# Designing a minibinder against an *Azospirillum* ribbon-helix-helix protein

The target was a ribbon-helix-helix domain-containing protein from *Azospirillum thermophilum*.

Target sequence: MEAALEFRNVRVNGRRTSMRLETQIWDALEDIARREGTDLNGLLTHLDMRRGKSSLASAARLYTLAYYRAAAEQSFPTDFERPAPIFRPQGAGHPHPHPHVHAA

Starting binder: MSFKISIKELLEYLKKNGMNDPKYKKYAEEMIKKLGGKEEVSARDVFKALDELEEEVRKSGKSSDEGELAILSLLVPVYFYVKMKEKEAQ

A model of the two together, with the target as the first chain:
């Protein structure tokens, strides 16, 4: 299976808009939303409010990377240093497990 | 850490979960190469290999967006696989 761009209509801050993201990113955003106790539209609204100059799609990709990088470091620490991410994920420093309803 | 990651099984999982795009497939191969042909490794070793790969991509002068997308396309499925193996070992 190849990484494909998937088109979705979403509602961001009460407005309908469309986004194209890799299928893997859509899956990850849904997982993050569940872990954070929100839904996809709520998560995207949060990112839209914080994105500054970046497009919403770019912000979503960067947030997703930062989220899972932080989750991996929390669970499986390494000694690798890197610059602080632009978005700091809310739950990744203390991952309260939602029961893991994400696809695997 | 009490559990190990089979490199063969990880590679099979990555192939099944969409790592066939030629643009990103090379990064999966580079990650496996950094693991040195070992049969099994720790979760820490896997994520250290990803960290090192990301640093190399950044140093190569590729656009930051392309490099970040490539690493993200690998990090997410790897993270889910490792968490699954961790849970199975509990």
């Amino acid at each position: 299976m190849e990484a494909a761009l998937e088109f979705r209509n979403v509602r961001v801050n009460g407005r309908r808009t469309s986004m194209r993201l890799e299928t893997q990113i859509w899956d990850a955003l849904e997982d993050i939303a569940r872990r954070e106790g929100t839904d996809l539209n709520g998560l995207l609204t949060h990112l839209d409010m914080r994105r500054g100059k970046s497009s919403l799609a770019s912000a979503a990709r960067l947030y997703t990377l930062a989220y899972y990088r932080a989750a991996a470091e929390q669970s499986f620490p390494t000694d690798f240093e890197r610059p602080a991410p632009i978005f700091r994920p809310q739950g990744a420093g203390h991952p309260h497990p939602h029961p893991h309803v994400h696809a695997a | 850490m009490s559990f190990k990651i089979s490199i063969k099984e990880l590679l099979e999982y990555l192939k099944k979960n969409g790592m066939n795009d030629p643009k990103y497939k090379k990064y999966a191969e580079e990650m496996i190469k950094k693991l040195g042909g070992k049969e099994e490794v720790s979760a820490r070793d896997v994520f250290k290999a990803l960290d090192e790969l990301e640093e190399e991509v950044r140093k190569s002068g590729k656009s930051s967006d392309e490099g970040e997308l490539a690493i993200l396309s690998l990090l997410v499925p790897v993270y889910f696989y490792v968490k699954m193996k961790e849970k199975e070992a509990q």

Every structure and every effect on binding described here came from computation, not from experiment.

## Trial 1: L69→A

Predicted binding after L69→A remained comparable to that of the starting design. Leucine and alanine at this site in binder helix 4 both lay against target R61, and binder D65 gained a hydrogen bond to target S58. The longer side chain seemed dispensable, but the starting design remained the incumbent.

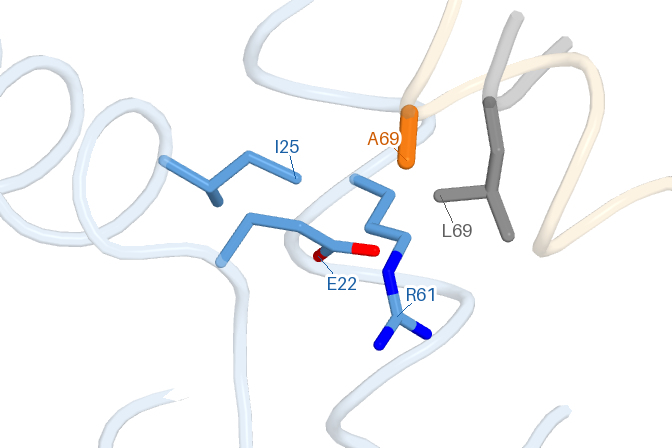
L69→A beside target E22, I25 and R61, with the old side chain in gray, the new in orange and target residues in blue. Throughout, dashed lines are the polar contacts of just the one model drawn; the text follows the consensus of the predictions, so the two can differ.

## Trial 2: L72→A/S73→I

The pair L72→A/S73→I was predicted to enhance affinity and became the incumbent. In helix 4, binder L72 had touched target I25, R61, T64 and L65, of which alanine kept only L65. Binder S73 had merely grazed target Q24, whereas isoleucine covered target E22, Q24 and I25. Moving the hydrophobic bulk along by one residue may have suited this patch, though neither swap was tested alone.

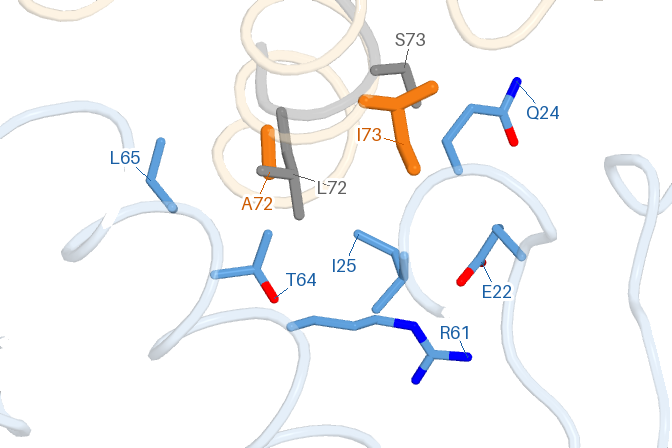
L72→A/S73→I with target E22, Q24, I25, R61, T64 and L65.

## Trial 3: E54→Y/R58→W

In this binder, E54→Y/R58→W left modelled binding about the same and was not kept. In helix 3, tyrosine exchanged a salt bridge to target R69 for packing against target L65 and R69, while tryptophan scarcely reached target P83, the old arginine's partner. Binder D51 lost its hydrogen bond to target T78 but took over the bridge to R69, perhaps offsetting the losses.

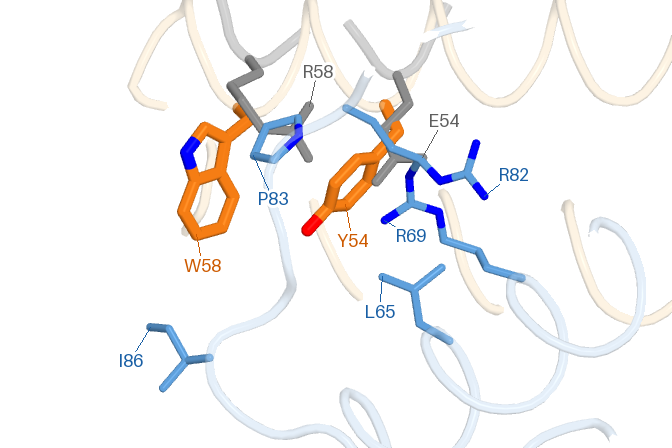
E54→Y/R58→W near target L65, R69, R82 and P83.

## Trial 4: Y24→N

Computationally, the Y24→N variant bound less favorably than the incumbent. The helix 2 tyrosine had rested on target A3, and the shorter asparagine found no lasting partner. Binder D21, E55 and V76 also lost contact with target A3, F80 and A28, respectively, suggesting that the ring helped to seat the wider interface.

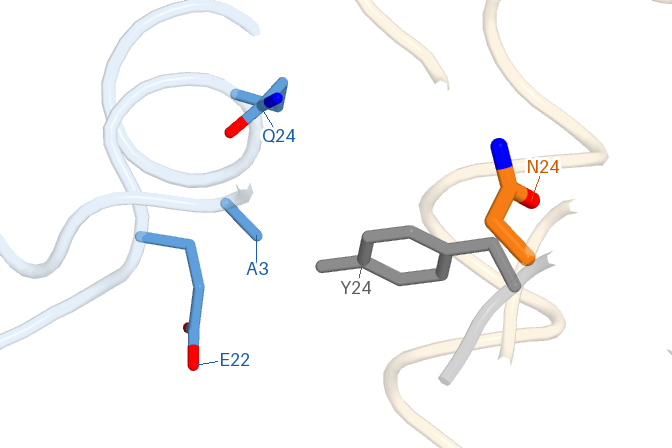
Y24→N beside target A3, E22 and Q24.

## Trial 5: F47→Y/D51→L

Predicted binding deteriorated after F47→Y/D51→L. In helix 3, binder F47 had nestled against target A72 and F76, while binder D51 had hydrogen-bonded to target T78 and formed a salt bridge with target R82. The variant could not be placed reliably on the target, so any cost of burying a hydroxyl or losing those polar bonds remained conjecture.

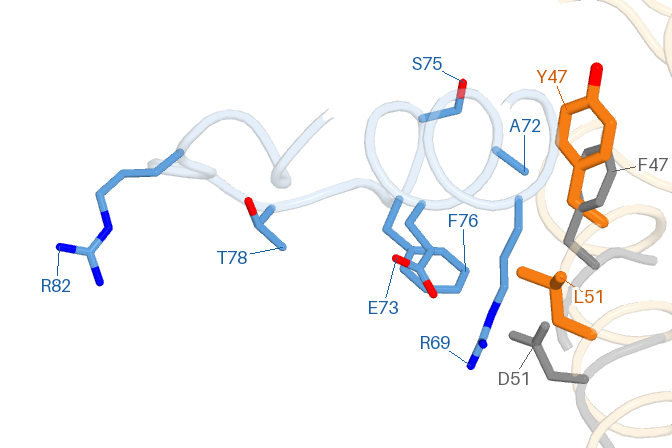
F47→Y/D51→L with target A72, E73, F76, T78 and R82.

## Trial 6: E68→K/Y79→M

The calculation classed E68→K/Y79→M as strongly affinity-reducing. In helix 4, binder E68 had touched target L65, and binder Y79 had spread across target Y68, A71 and A72. No trustworthy bound arrangement emerged. Losing the ring or adding positive charge near the target's arginines could have been responsible.

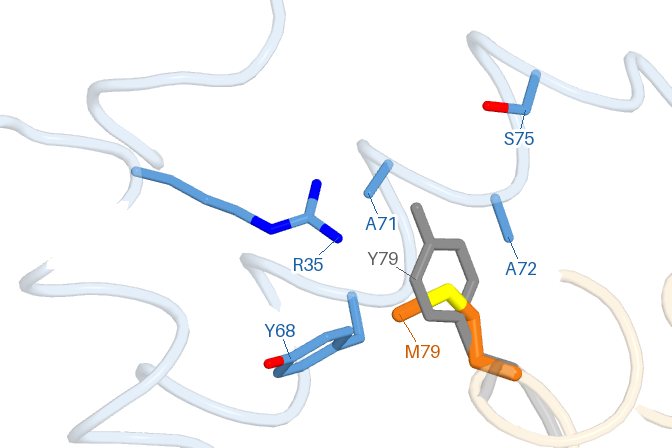
Y79→M, laid onto the earlier design's pose, near target R35, Y68, A71, A72 and S75.

## Trial 7: F80→K

The swap F80→K greatly boosted predicted binding and was carried forward. The phenylalanine in binder helix 4 had pressed against target D31 and Y68; lysine instead made a salt bridge with D31. An exposed carboxylate gains little from a nonpolar ring, so giving it a countercharge probably explained the gain.

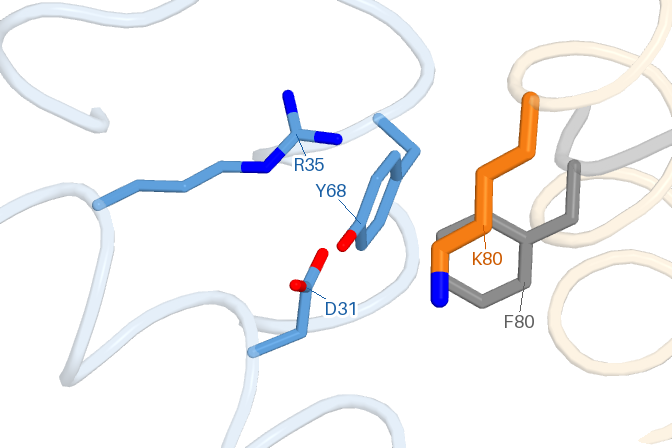
F80→K facing target D31, R35 and Y68.

## Trial 8: E54→I/K80→L

In the model, the binder carrying E54→I/K80→L bound far less favorably than the incumbent. Both swaps removed salt bridges, from binder E54 to target R69 and from binder K80 to target D31. Isoleucine still touched R69, but leucine held no stable contact, and binder R58 now lay near the like-charged R69. Poorer charge pairing was the likely cause, although the two effects could not be separated.

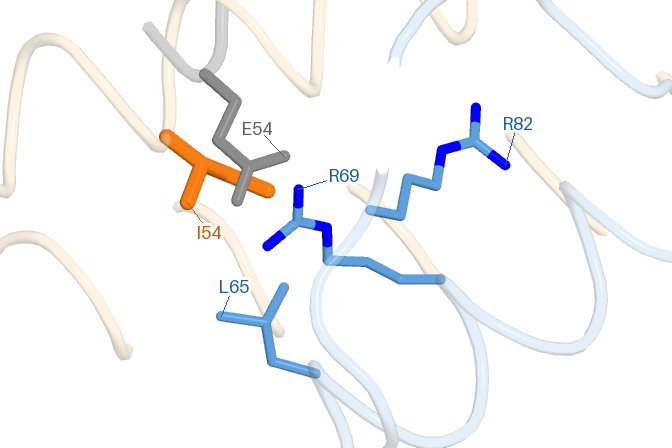
E54→I beside target L65, R69 and R82.

## Trial 9: D51→L

Computed binding weakened after D51→L alone. Leucine packed against target R69 and F80 and removed a negative charge near target E73, but forfeited the hydrogen bond to target T78 and the salt bridge to target R82. Its packing was apparently too limited to repay those losses.

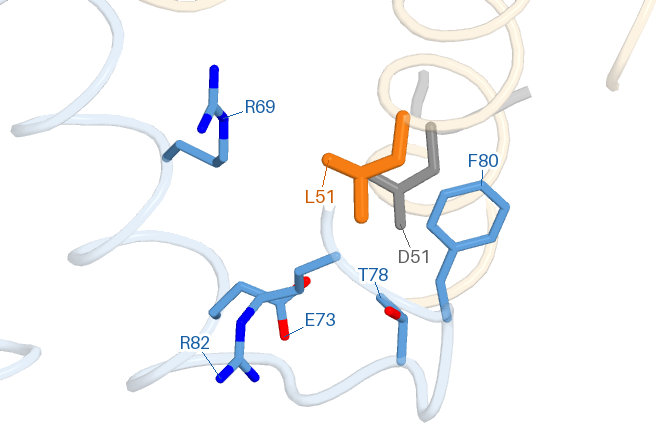
D51→L among target R69, E73, T78, F80 and R82.

## Trial 10: F3→I/L75→F

The F3→I/L75→F variant was predicted to lose much of its affinity. Binder F3, in a loop, had leaned on target F76, a contact that isoleucine did not sustain. In helix 4, binder F75 kept leucine's partners, target Y68 and R69, and added target L65 and A72. The lost loop contact or crowding by the new ring may have outweighed the extra packing.

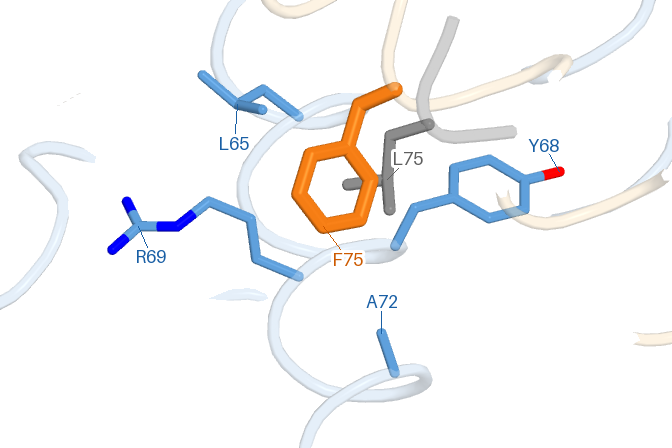
L75→F against target L65, Y68, R69 and A72.

## Trial 11: L75→A

On its own, L75→A sharply reduced predicted binding. The leucine had lain against target Y68 and R69, and with alanine the binder's placement became uncertain. A methyl group was probably too small to fill this central site.

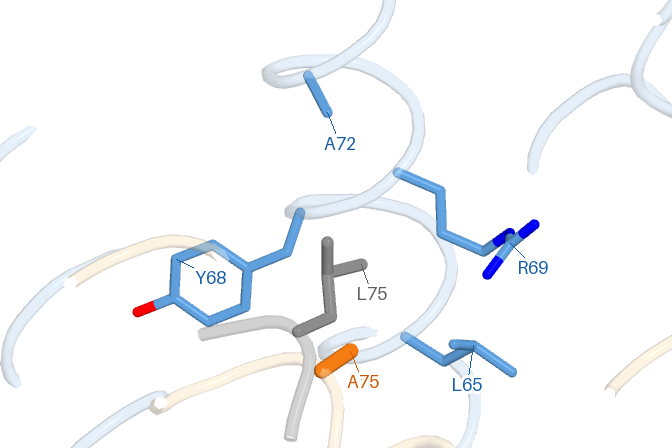
L75→A with target L65, Y68, R69 and A72.

## Trial 12: K80→W

Computationally, the binder carrying K80→W compared very unfavorably with the incumbent. Tryptophan touched target D31, Y68 and H102 and hydrogen-bonded to Y68, but the salt bridge to D31 was gone. Together with the phenylalanine and leucine variants, this suggested that charge mattered more here than contact area.

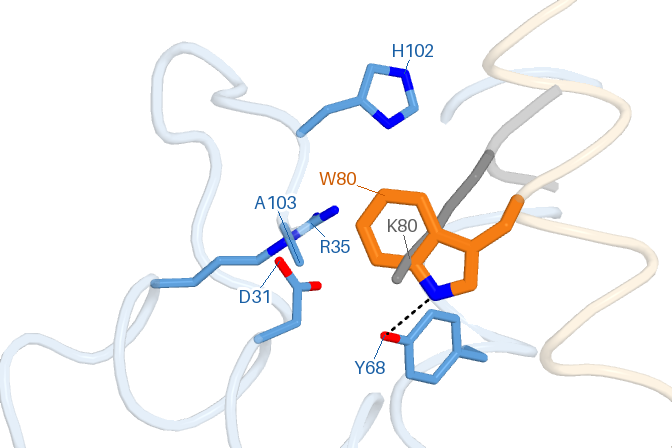
K80→W near target D31, R35, Y68 and H102.

## Trial 13: E54→R/E86→D

Modelled binding declined after E54→R/E86→D. Binder D86, in helix 4, preserved the contact with target F76. Binder R54 packed against target L65 and R69 but replaced a salt bridge with neighboring positive charges, and binder D51 lost its hydrogen bond to target T78. Repulsion was a plausible cause, though the swap was not isolated.

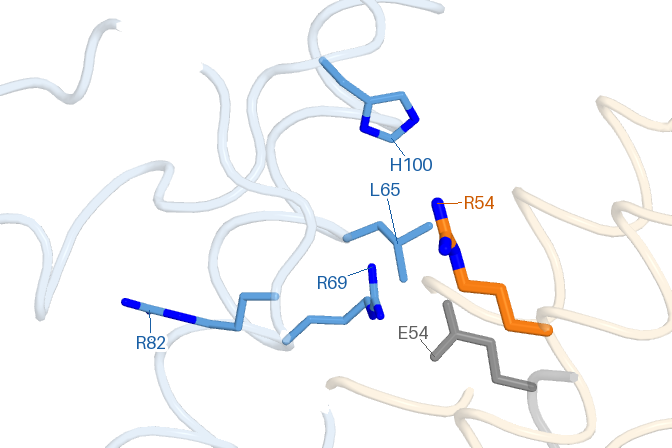
E54→R beside target L65, R69, R82 and H100.

## Trial 14: L69→A

On its second appearance, L69→A was computed to be affinity-enhancing and was retained. In this incumbent the leucine touched target E22 and I25 as well as R61, and alanine kept only R61. Since trial 2, binder I73 had also occupied the E22 and I25 patch, so trimming the leucine may have relieved crowding that was absent in trial 1.

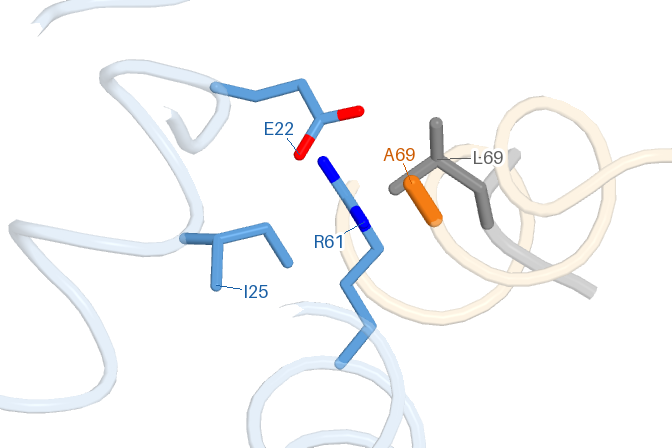
L69→A with target E22, I25 and R61.

## Trial 15: D51→F/E68→T

Together, D51→F/E68→T boosted predicted binding and gave the new incumbent. Binder F51 surrendered the salt bridge to target R82 but spanned target R69, E73, T78 and F80, a broader surface than leucine had covered. Binder T68 kept glutamate's contact with target L62 and added target R61 and L65. Wider packing at either site could have paid for the lost charges.

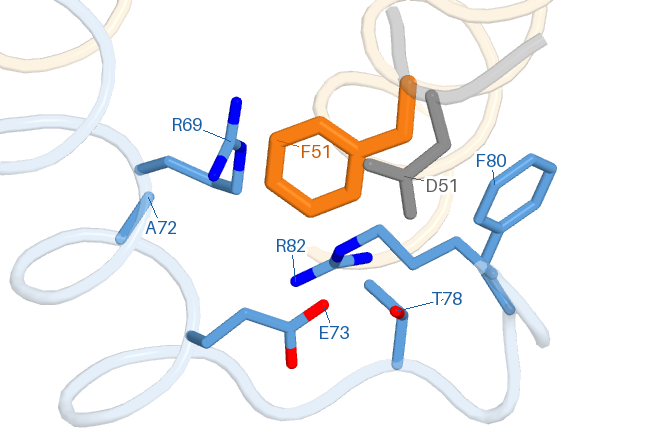
D51→F among target R69, A72, E73, T78, F80 and R82.

## Trial 16: A43→M/A69→Q

The binder carrying A43→M/A69→Q was predicted to bind less favorably than the incumbent. In helix 3, binder A43 had sat against target F76, whereas methionine only brushed target S75. Binder Q69 gained hydrogen bonds to target S58 and R61, but the whole binder shifted, and its F3, R44 and F51 lost their packing against target F76, T78 and E73, respectively. One or both larger side chains may have pried the surfaces out of register.

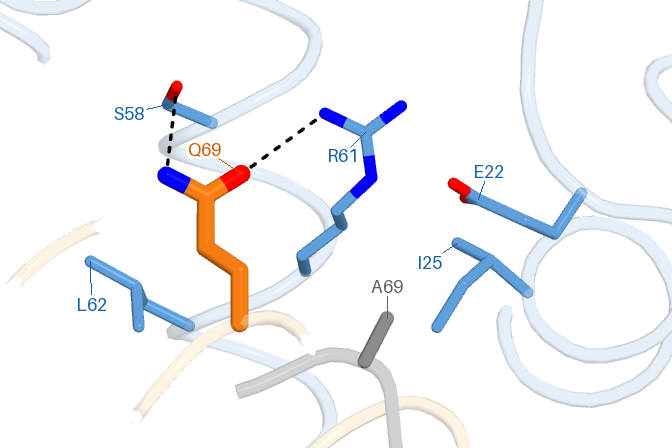
A69→Q near target E22, I25, S58, R61 and L62.

## Trial 17: M84→S

Predicted binding remained comparable after M84→S, and the incumbent stood. Neither side chain at this helix 4 position made a persistent contact with the target, consistent with a site outside the interface.

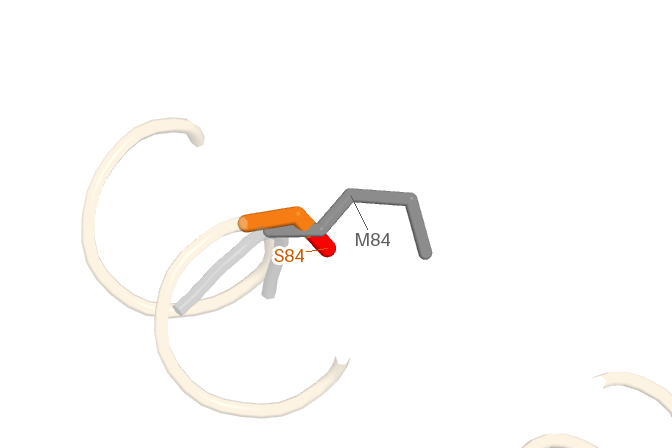
M84→S, with no target residue close enough to be drawn.

## The final design

The best design was the incumbent from trial 15, carrying D51→F/E68→T/L69→A/L72→A/S73→I/F80→K. It was predicted to bind far better than the start, and its interface was modelled with confidence.

Final binder: MSFKISIKELLEYLKKNGMNDPKYKKYAEEMIKKLGGKEEVSARDVFKALFELEEEVRKSGKSSDEGTAAIAILLVPVYKYVKMKEKEAQ

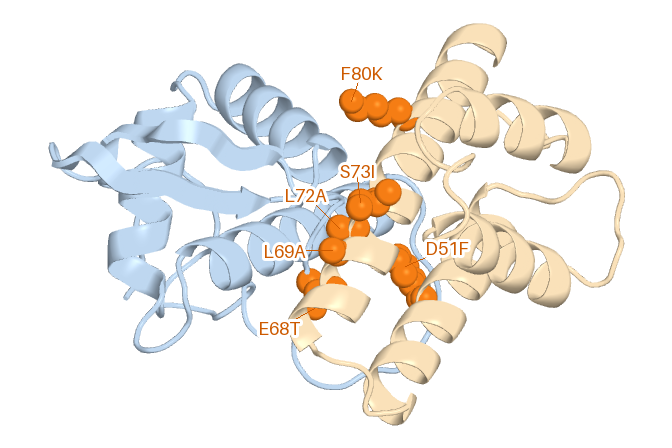
The final complex, with the target in pale blue, the binder in pale orange and the side chains that differ from the start as orange spheres.

## What the target wanted from a binder

The predictions favored a hydrophobic core flanked by complementary charges. Binder L75 and Y79 covered the target helix around Y68 and A72, with medium-sized leucine the best residue tried at 75. Binder F3, A43 and F47, with V82, K83 and E86, surrounded target F76. The clearest single gain came from lysine at binder position 80, opposite target D31. Binder E54 paired with target R69, although a variant with tyrosine there fared comparably.

Near target E22, I25 and R61, the models preferred isoleucine at binder position 73 together with alanines at 69 and 72. Binder position 51 accepted aspartate or, alongside T68, a broad aromatic ring, while leucine fell short.

The predictions argued against a nonpolar residue at binder position 80, alanine at 75 and asparagine in place of Y24. Less directly, paired swaps cautioned against positive charge at binder positions 54 or 68, added bulk at 43, 69 or 75, and changes to the rings at 3, 47 or 79. Extra contacts were no advantage when they came with a displaced binder or left target D31 unpaired.